Mutations in a minibinder against a Paenibacillus LytTR-type protein

The target is an HTH LytTR-type domain-containing protein from Paenibacillus, and the sequence used here may cover just one of its domains. The binding site spans a short, mostly hydrophobic strand and neighboring helices that mix aromatic, polar and charged side chains.

Target sequence: MHLYTIDTLTVSKDELGTLGLVSVKVQDIIIIKSLSEKKRIIIHTLTDVYYTMGTLVYWETALNSSGYNFLVLDRSEMINQDKVILLNPKTGDAYFERIVNKQSKKCGVAYHRVKDFVEFMLKYNPEIQLM

The starting design is a 67-residue minibinder: MIRDEVYVDAYGTQAIFRREGDKYRLLIRFPGSSQASSAKVESEEELERLKRYYSEKKGDKLERVVE

Co-folded model of the target and the binder:
């Protein structure tokens, strides 16, 4: 019996959907952002960006009810907890690959939440490396 | 029986210190989230250390909920 009820999302490659829809593996998703003013959801993998509609709370509920572990960091961003590889304990930035550079995708919390976030993430996955 | 102690800071972050028999968990919910995320804690001693950490941080008001 597998732990997930779905494996993919059907999303678009552009903001308006003019390029049609594609399938994205949920396990490849690292960051989901909300543009609440546009009621749009931005889905990040390591290398690509995709778009869909909805609210962050809807997608938090839907994905986590499907067996995934997304953590909302604020009203506009959530991360796939299981994909965090590196964590900067001073800034609270989470990275999703072992070797990072200026173009690497990252996500973090407001300054006043950094300690809470770092402590929780290290308890959640002790294998996370500190920068 | 599950016993939770819920702390809420001035910014709305919830930290929940959970005991269920000999199992211990830290849960966190940031503002904007509809649910708390959960992590195992290895011992009651470590749970109490985490609880002291959260209760002593920089003047944040925490609300304790029993039950």
């Amino acid at each position: 019996m597998h732990l997930y009820t779905i494996d993919t999302l059907t999303v678009s490659k552009d903001e308006l959907g003019t390029l049609g829809l594609v399938s994205v593996k949920v396990q490849d998703i690292i960051i989901i952002k909300s543009l609440s003013e546009k009621k749009r959801i931005i889905i990040h993998t390591l290398t690509d960006v995709y778009y869909t509609m909805g609210t962050l709370v809807y997608w938090e509920t839907a994905l986590n009810s499907s067996g995934y572990n997304f953590l909302v960091l604020d009203r506009s961003e959530m991360i796939n907890q299981d994909k965090v590889i590196l964590l900067n304990p001073k800034t609270g930035d989470a990275y999703f690959e072992r070797i990072v550079n200026k173009q690497s995708k990252k996500c973090g919390v407001a300054y006043h939440r950094v300690k809470d976030f770092v402590e929780f993430m290290l308890k959640y996955n002790p294998e996370i490396q500190l920068m | 029986m599950i016993r939770d102690e819920v702390y809420v800071d001035a910014y709305g972050t919830q930290a929940i210190f959970r005991r269920e028999g000999d199992k211990y968990r830290l849960l966190i919910r940031f503002p904007g989230s509809s649910q708390a995320s959960s992590a195992k804690v290895e011992s009651e001693e470590e749970l109490e250390r985490l609880k002291r950490y959260y209760s002593e941080k920089k003047g944040d008001k925490l609300e304790r909920v029993v039950e």

All structures and binding outcomes here are computed, and none has been measured.

In the starting model, the binder's Phe30 lies among the target's Leu71, Leu73, Arg113 and Phe117, while binder loop residues Ser33 to Gln35 reach the target helix carrying Glu60, Thr61 and Asn64. Binder strand residues Leu26, Ile28, Ser37 and Ala39 surround the target's Phe120. The binder's helix faces a charged stretch of the target formed by Lys115, Asp116, Glu119 and Lys123. Each variant is made from the best design so far, called the working design, and is compared with it.

Y53K replaces a tyrosine in the binder's helix that rests against the target's Lys115. Predicted affinity for the target improves greatly. Lys53 forms a salt bridge with target Glu119, and nearby binder residues adjust: Arg49 gives up its bridge to Glu119, Lys57 gains one and also touches target Lys115, and Lys58 pairs with target Asp116. A more positive helix face probably suits these two acidic target residues. Y53K enters the working design.

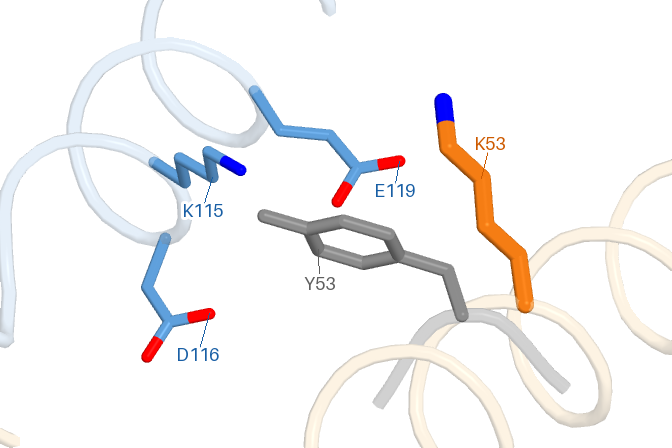
Y53K beside target Lys115, Asp116 and Glu119, with the old side chain in gray, the new one in orange and the target's residues in blue. Here and below, any dashes link polar atoms that lie close in one sampled model; the text goes by what most predictions agree on, which may be fewer bonds.

L26P changes a leucine in the binder's third strand that lies against target Phe120. In the model, it seems to hurt binding badly. No reliable bound arrangement emerges, so there are no new contacts to read. Proline lacks a backbone NH and fits poorly in most strands, so it may disturb the sheet as well as remove a hydrophobic contact.

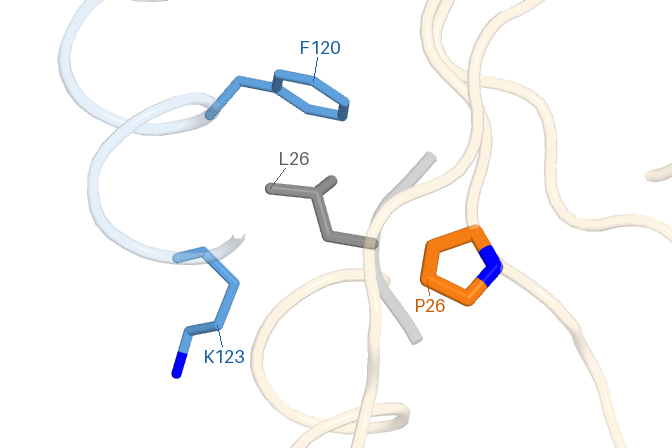
L26P with target Phe120 and Lys123.

L26R puts arginine in place of the same binder leucine next to target Phe120. Taken on its own, it appears to strongly disfavor predicted binding. Again the binder cannot be placed on the target with confidence. Arginine is usually comfortable in a strand, so the likelier problem is a charge brought into a nonpolar contact.

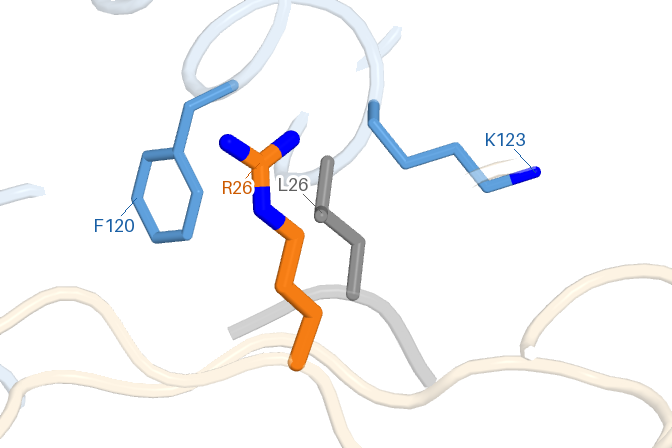
L26R with target Phe120 and Lys123.

S37G removes a side chain in the binder's fourth strand that hydrogen bonds to target Gln81 and touches Phe120. The prediction classes this variant as strongly affinity-reducing. Gly37 only grazes target Leu71, Gln81 and Phe120. Binder Phe30 trades target Leu71 for Val109, binder Gln35 loses its packing against target Asn64 while gaining a backbone hydrogen bond to Glu60, and binder Val41 reaches target Lys123. These gains apparently do not make up for the serine's contacts, and glycine may also loosen the strand.

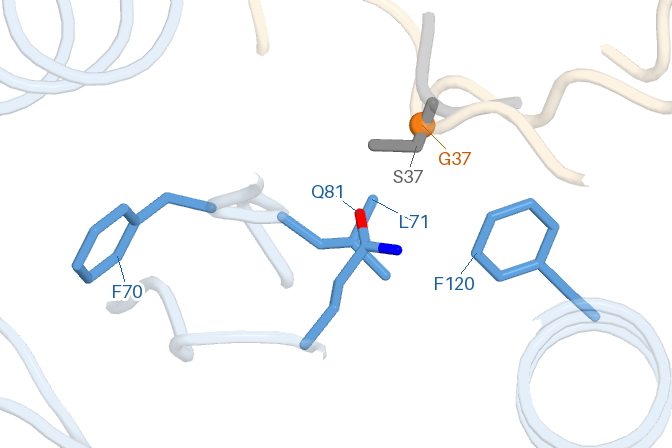
S37G with target Phe70, Leu71, Gln81 and Phe120.

F30M replaces the binder's loop phenylalanine that sits among target Leu71, Leu73, Arg113 and Phe117. Computed affinity worsens sharply, and the model settles on no dependable complex. Methionine is also hydrophobic, which suggests that this patch needs the breadth and rigidity of an aromatic ring as well.

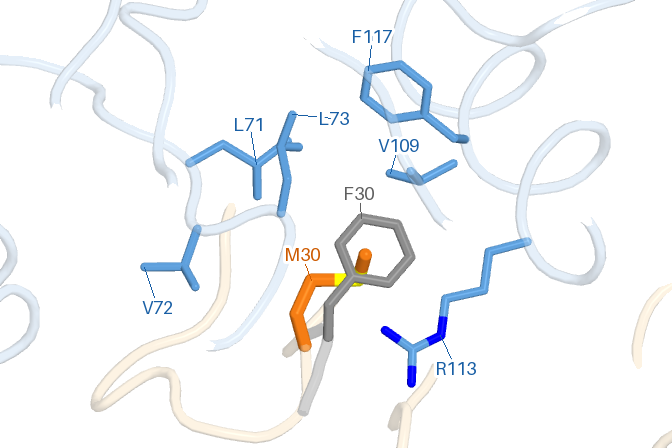
F30M with target Leu71, Val72, Leu73, Val109, Arg113 and Phe117.

S37G/K57E changes the binder serine that meets target Gln81 and Phe120, together with a helix lysine that touches target Lys115 and pairs with Glu119. The pair seems to hurt modelled binding. Gly37 again makes only glancing contact, binder Phe30 again leaves target Leu71, and Glu57 finds no lasting partner. Losing the serine is a plausible cause, although the contacts do not explain why the decline is milder than with S37G alone.

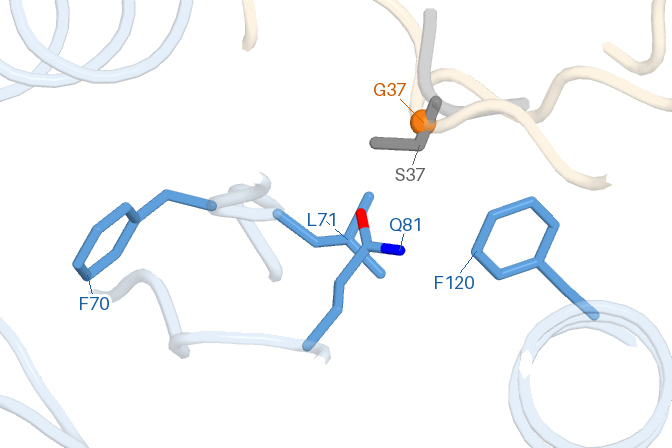
The S37G mutation of S37G/K57E, with target Phe70, Leu71, Gln81 and Phe120.

K58E reverses the charge of the binder helix lysine that bridges to target Asp116. By itself, it appears to disfavor binding in the prediction. Glu58 holds no steady contact with the target, and its neighbor Lys57 lets go of target Lys115 and Glu119. An acid here is probably repelled by the target's acidic pair, unsettling the adjacent contacts too.

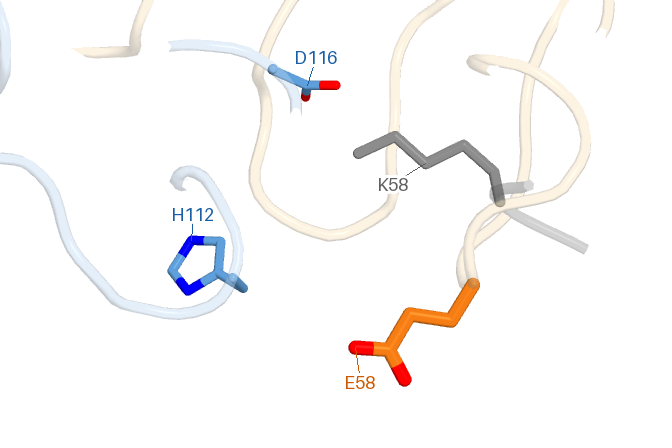
K58E with target His112 and Asp116.

E46D/K58A alters two binder helix residues that form salt bridges, Glu46 with target Lys123 and Lys58 with target Asp116. The computed classification is affinity-reducing. Asp46 keeps its bridge, whereas Ala58 has no stable contact and binder Lys57 again loses target Lys115 and Glu119. The resemblance to K58E points toward the missing lysine, but a cost from the shorter acid cannot be excluded.

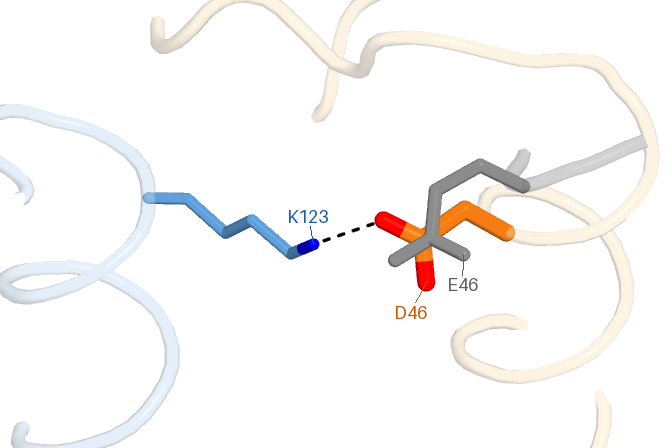
The E46D mutation of E46D/K58A, with target Lys123.

E46Q/L50V changes two binder helix residues that meet target Lys123, Glu46 through charge and Leu50 through packing. Predicted affinity worsens. Gln46 keeps a hydrogen bond to Lys123, Val50 lies against target Glu119 instead, and binder Lys57 loses its bridge to Glu119. A looser hold on Lys123 is a reasonable explanation, though the two mutations cannot be separated.

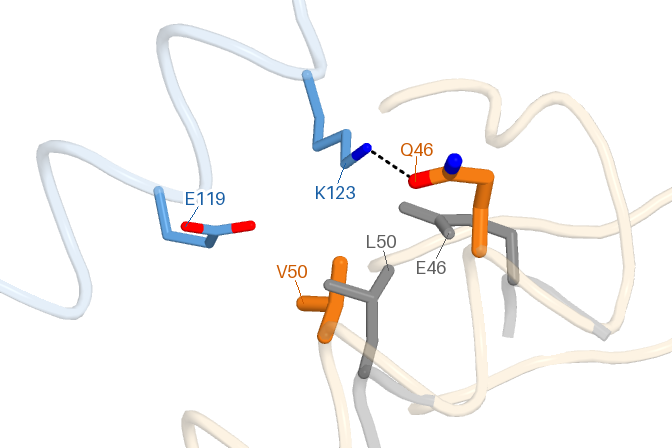
E46Q/L50V with target Glu119 and Lys123.

A39F enlarges an alanine in the binder's fourth strand that nestles against target Phe120, Lys123 and Tyr124. It seems to hurt predicted binding severely, leaving no trustworthy placement of the binder. A methyl group already reaches these target residues, so there is probably no room for a ring.

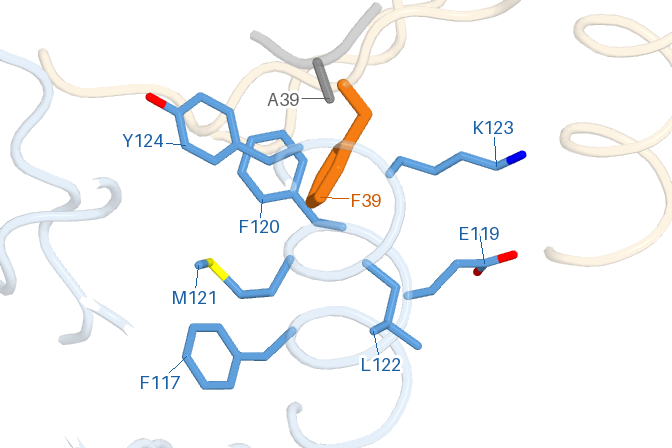
A39F laid onto the working design's pose, with target residues including Phe117, Phe120, Lys123 and Tyr124.

D60Y replaces a binder aspartate, in the loop after the helix, that has no regular contact with the target. Taken on its own, it appears to favor binding in the model. Tyr60 both lies against target Asp116 and hydrogen bonds to it. Target Glu119 gains a hydrogen bond from binder Tyr54 and a salt bridge from binder Lys58, while binder Lys57 releases target Lys115 and Glu119. Tyrosine likely helps by replacing a negative charge near an acidic surface with a longer side chain that can donate a hydrogen bond. D60Y joins Y53K in the working design.

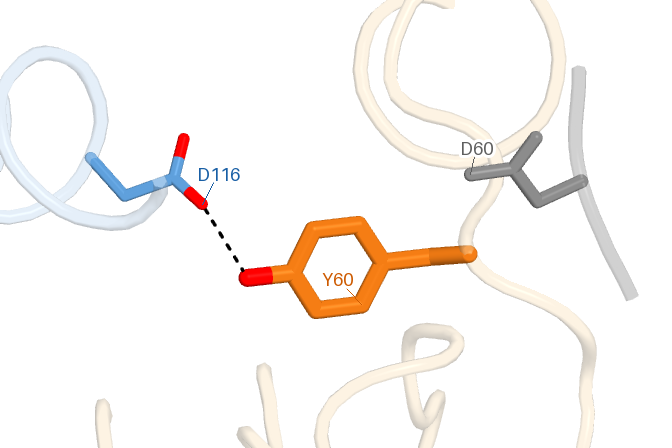
D60Y with target Asp116, the previous binder laid onto the new pose.

S34W/L50E changes the binder loop serine that hydrogen bonds to target Glu60 and Thr61, and the helix leucine that touches target Lys123. The variant is predicted to be affinity-reducing. Trp34 keeps the backbone hydrogen bond to Glu60 and reaches target Val57, but the serine's side-chain bonds are gone. Glu50 adds a salt bridge to Lys123, while binder Tyr54 loses its hydrogen bond to target Glu119. The lost polar contacts may outweigh the new ones, and either mutation could be responsible.

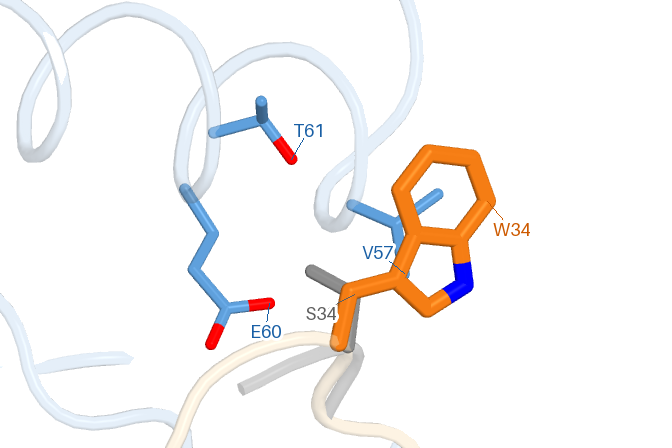
The S34W mutation of S34W/L50E, with target Val57, Glu60 and Thr61.

Y11N/Y54T shrinks two binder tyrosines: Tyr11, in a loop against target His112, and Tyr54, which hydrogen bonds from the helix to target Glu119. Modelled affinity worsens greatly. Asn11 still touches His112, but Thr54 has no persistent contact. Farther away, binder Ser34 loses its bond to target Thr61, and binder Gln35 its packing against target Asn64. The reach of one or both rings may help seat the whole binder.

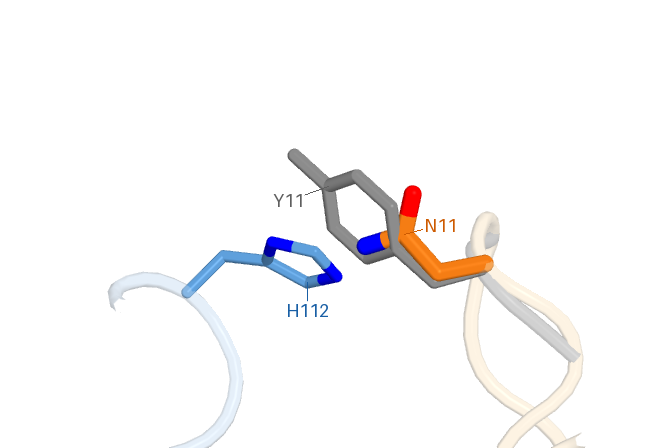
The Y11N mutation of Y11N/Y54T, with target His112.

D9H replaces an aspartate in the binder's first strand that sits near the like charge of target Asp116. It seems to hurt computed binding. His9 makes no lasting contact, and binder Lys53 adds some packing against target Glu119. Relieving a repulsion might be expected to help, and the contacts do not explain why it fails to.

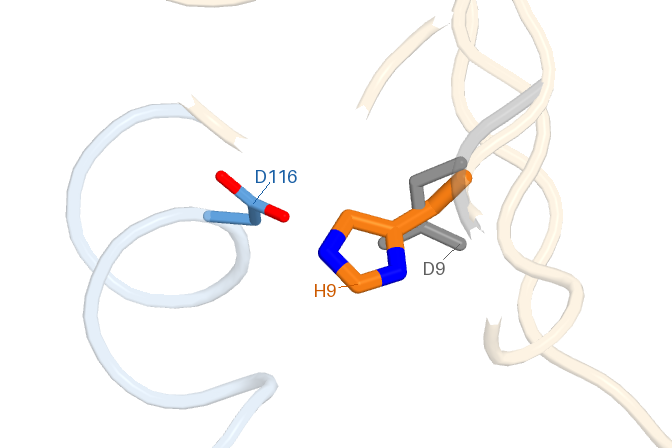
D9H with target Asp116.

S38W places tryptophan at a serine in the binder's fourth strand that only brushes target Phe120 and Tyr124. Alone, it appears to strongly disfavor predicted binding. Trp38 is just as marginal to the interface, so the contacts offer no explanation. The bulky ring may disturb the binder's own structure.

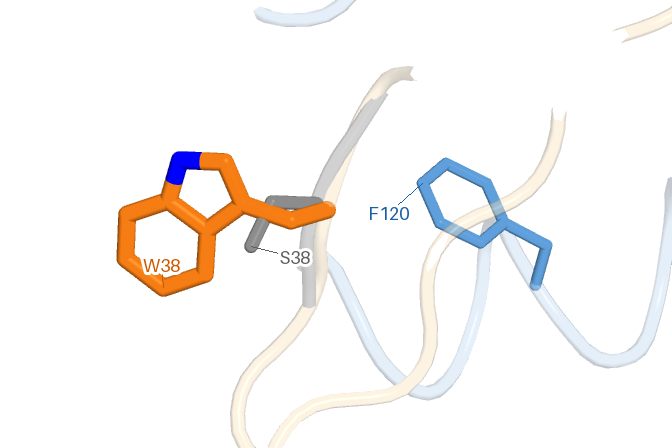
S38W with target Phe120.

S33N changes a binder loop serine that hydrogen bonds to target Glu60 and touches Val72. The model classes it as strongly affinity-reducing. Asn33 stays against Val72 and hydrogen bonds to its backbone instead of to Glu60. Meanwhile binder Phe30 loses target Leu73, and binder Gln35 loses both packing and a hydrogen bond with target Asn64. The larger side chain seems to make its new bond at the cost of shifting the rest of the loop.

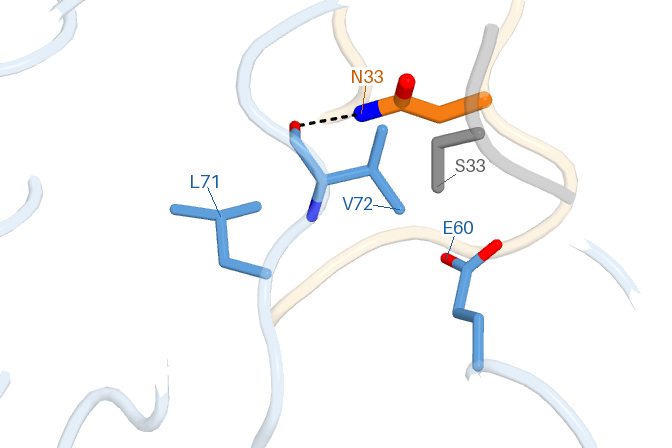
S33N with target Glu60, Leu71 and Val72.

S33A/K40P trims the same binder serine, which meets target Glu60 and Val72, and puts proline at a fourth-strand lysine that scarcely reaches target Lys123. Predicted affinity improves. Ala33 keeps the Val72 contact without the hydrogen bond, binder Gln35 gains a backbone hydrogen bond to target Glu60, and Pro40 stays at the fringe. A small side chain may let the loop settle, or proline may stiffen the local backbone, but neither mutation is tested alone. Both enter the working design.

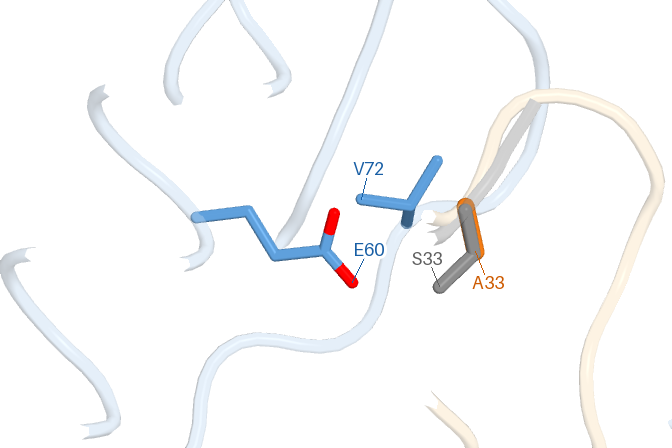
The S33A mutation of S33A/K40P, with target Glu60 and Val72.

L26W/S38A enlarges the binder leucine beside target Phe120 and trims the serine that skims Phe120 and Tyr124. In the prediction, the pair seems binding-neutral. Trp26 spreads across target Glu119, Phe120 and Lys123, Ala38 remains peripheral, and binder Tyr54 now touches target Asp116. However, the binder loses the hydrogen bond from Ser34 to target Thr61, the packing of Leu50 against target Lys123, and the bridge from Lys58 to target Glu119. Gains and losses plausibly cancel, and the working design is unchanged.

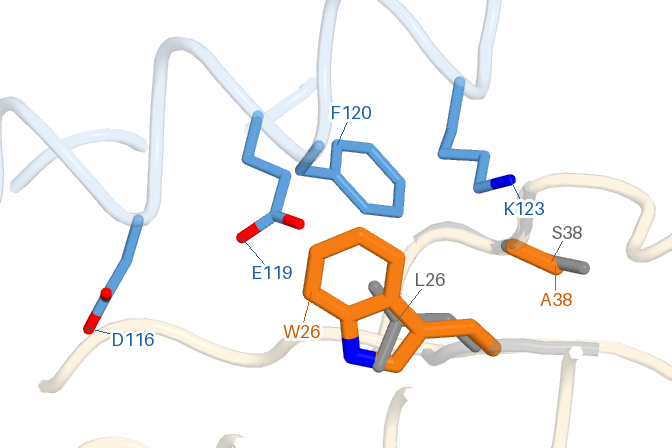
L26W/S38A with target Asp116, Glu119, Phe120 and Lys123.

L26K swaps the binder leucine that lies against target Phe120 for lysine. Taken on its own, it appears to disfavor modelled binding. Lys26 hardly meets target Glu119 or Phe120, and binder Lys58 loses its bridge to Glu119, although binder Ile28 gains contact with target Asp116. Together with the arginine and tryptophan variants, this suggests that the position needs nonpolar surface against Phe120, even with acidic target residues close by.

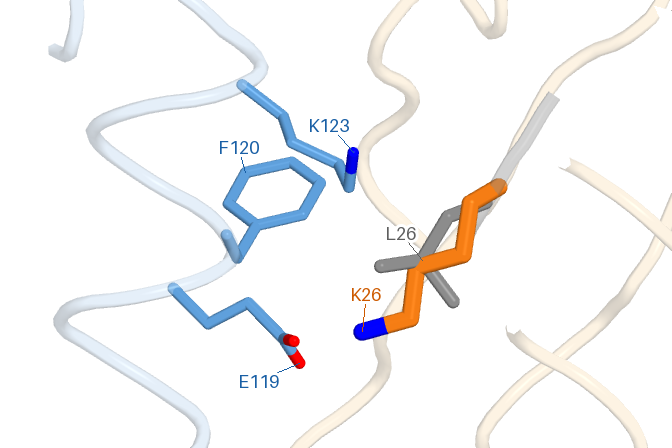
L26K with target Glu119, Phe120 and Lys123.

The best design overall carries S33A/K40P/Y53K/D60Y. It is predicted to bind far better than the starting design, and its interface is modelled with confidence.

Final sequence: MIRDEVYVDAYGTQAIFRREGDKYRLLIRFPGASQASSAPVESEEELERLKRKYSEKKGYKLERVVE

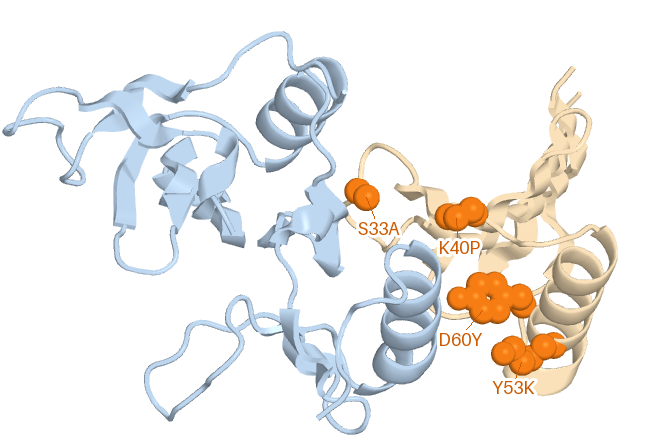
The final complex, with the target in pale blue, the binder in pale orange and the side chains that differ from the start as orange spheres.

At the center of the site, the predictions favor a close, mostly nonpolar fit. That means an aromatic ring at binder position 30 for the target's Leu71, Leu73, Arg113 and Phe117, and hydrophobic side chains at binder positions 26 and 28 against target Phe120, although position 28 is never varied. Beside them, the models prefer a small alanine at binder position 39 and a serine at 37 that can hydrogen bond to target Gln81. In the binder loop, they favor a small residue at 33, with Ser34 and Gln35 bonding to the target's Glu60, Thr61 and Asn64. The gain with binder Ala33 is seen only in combination with Pro40.

Along the charged stretch, the predictions favor lysines at binder positions 53 and 58 and tyrosines at 54 and 60 facing target Asp116 and Glu119, with binder Glu46 and Leu50 holding target Lys123. On the binder, they argue against proline or a positive charge at 26, methionine at 30, asparagine at 33, glycine at 37, large rings at 38 or 39, an acid at 58, histidine at 9, and shrinking Tyr11 and Tyr54 together. A new contact is best judged alongside the contacts it displaces, since several variants gain one without any improvement in predicted binding.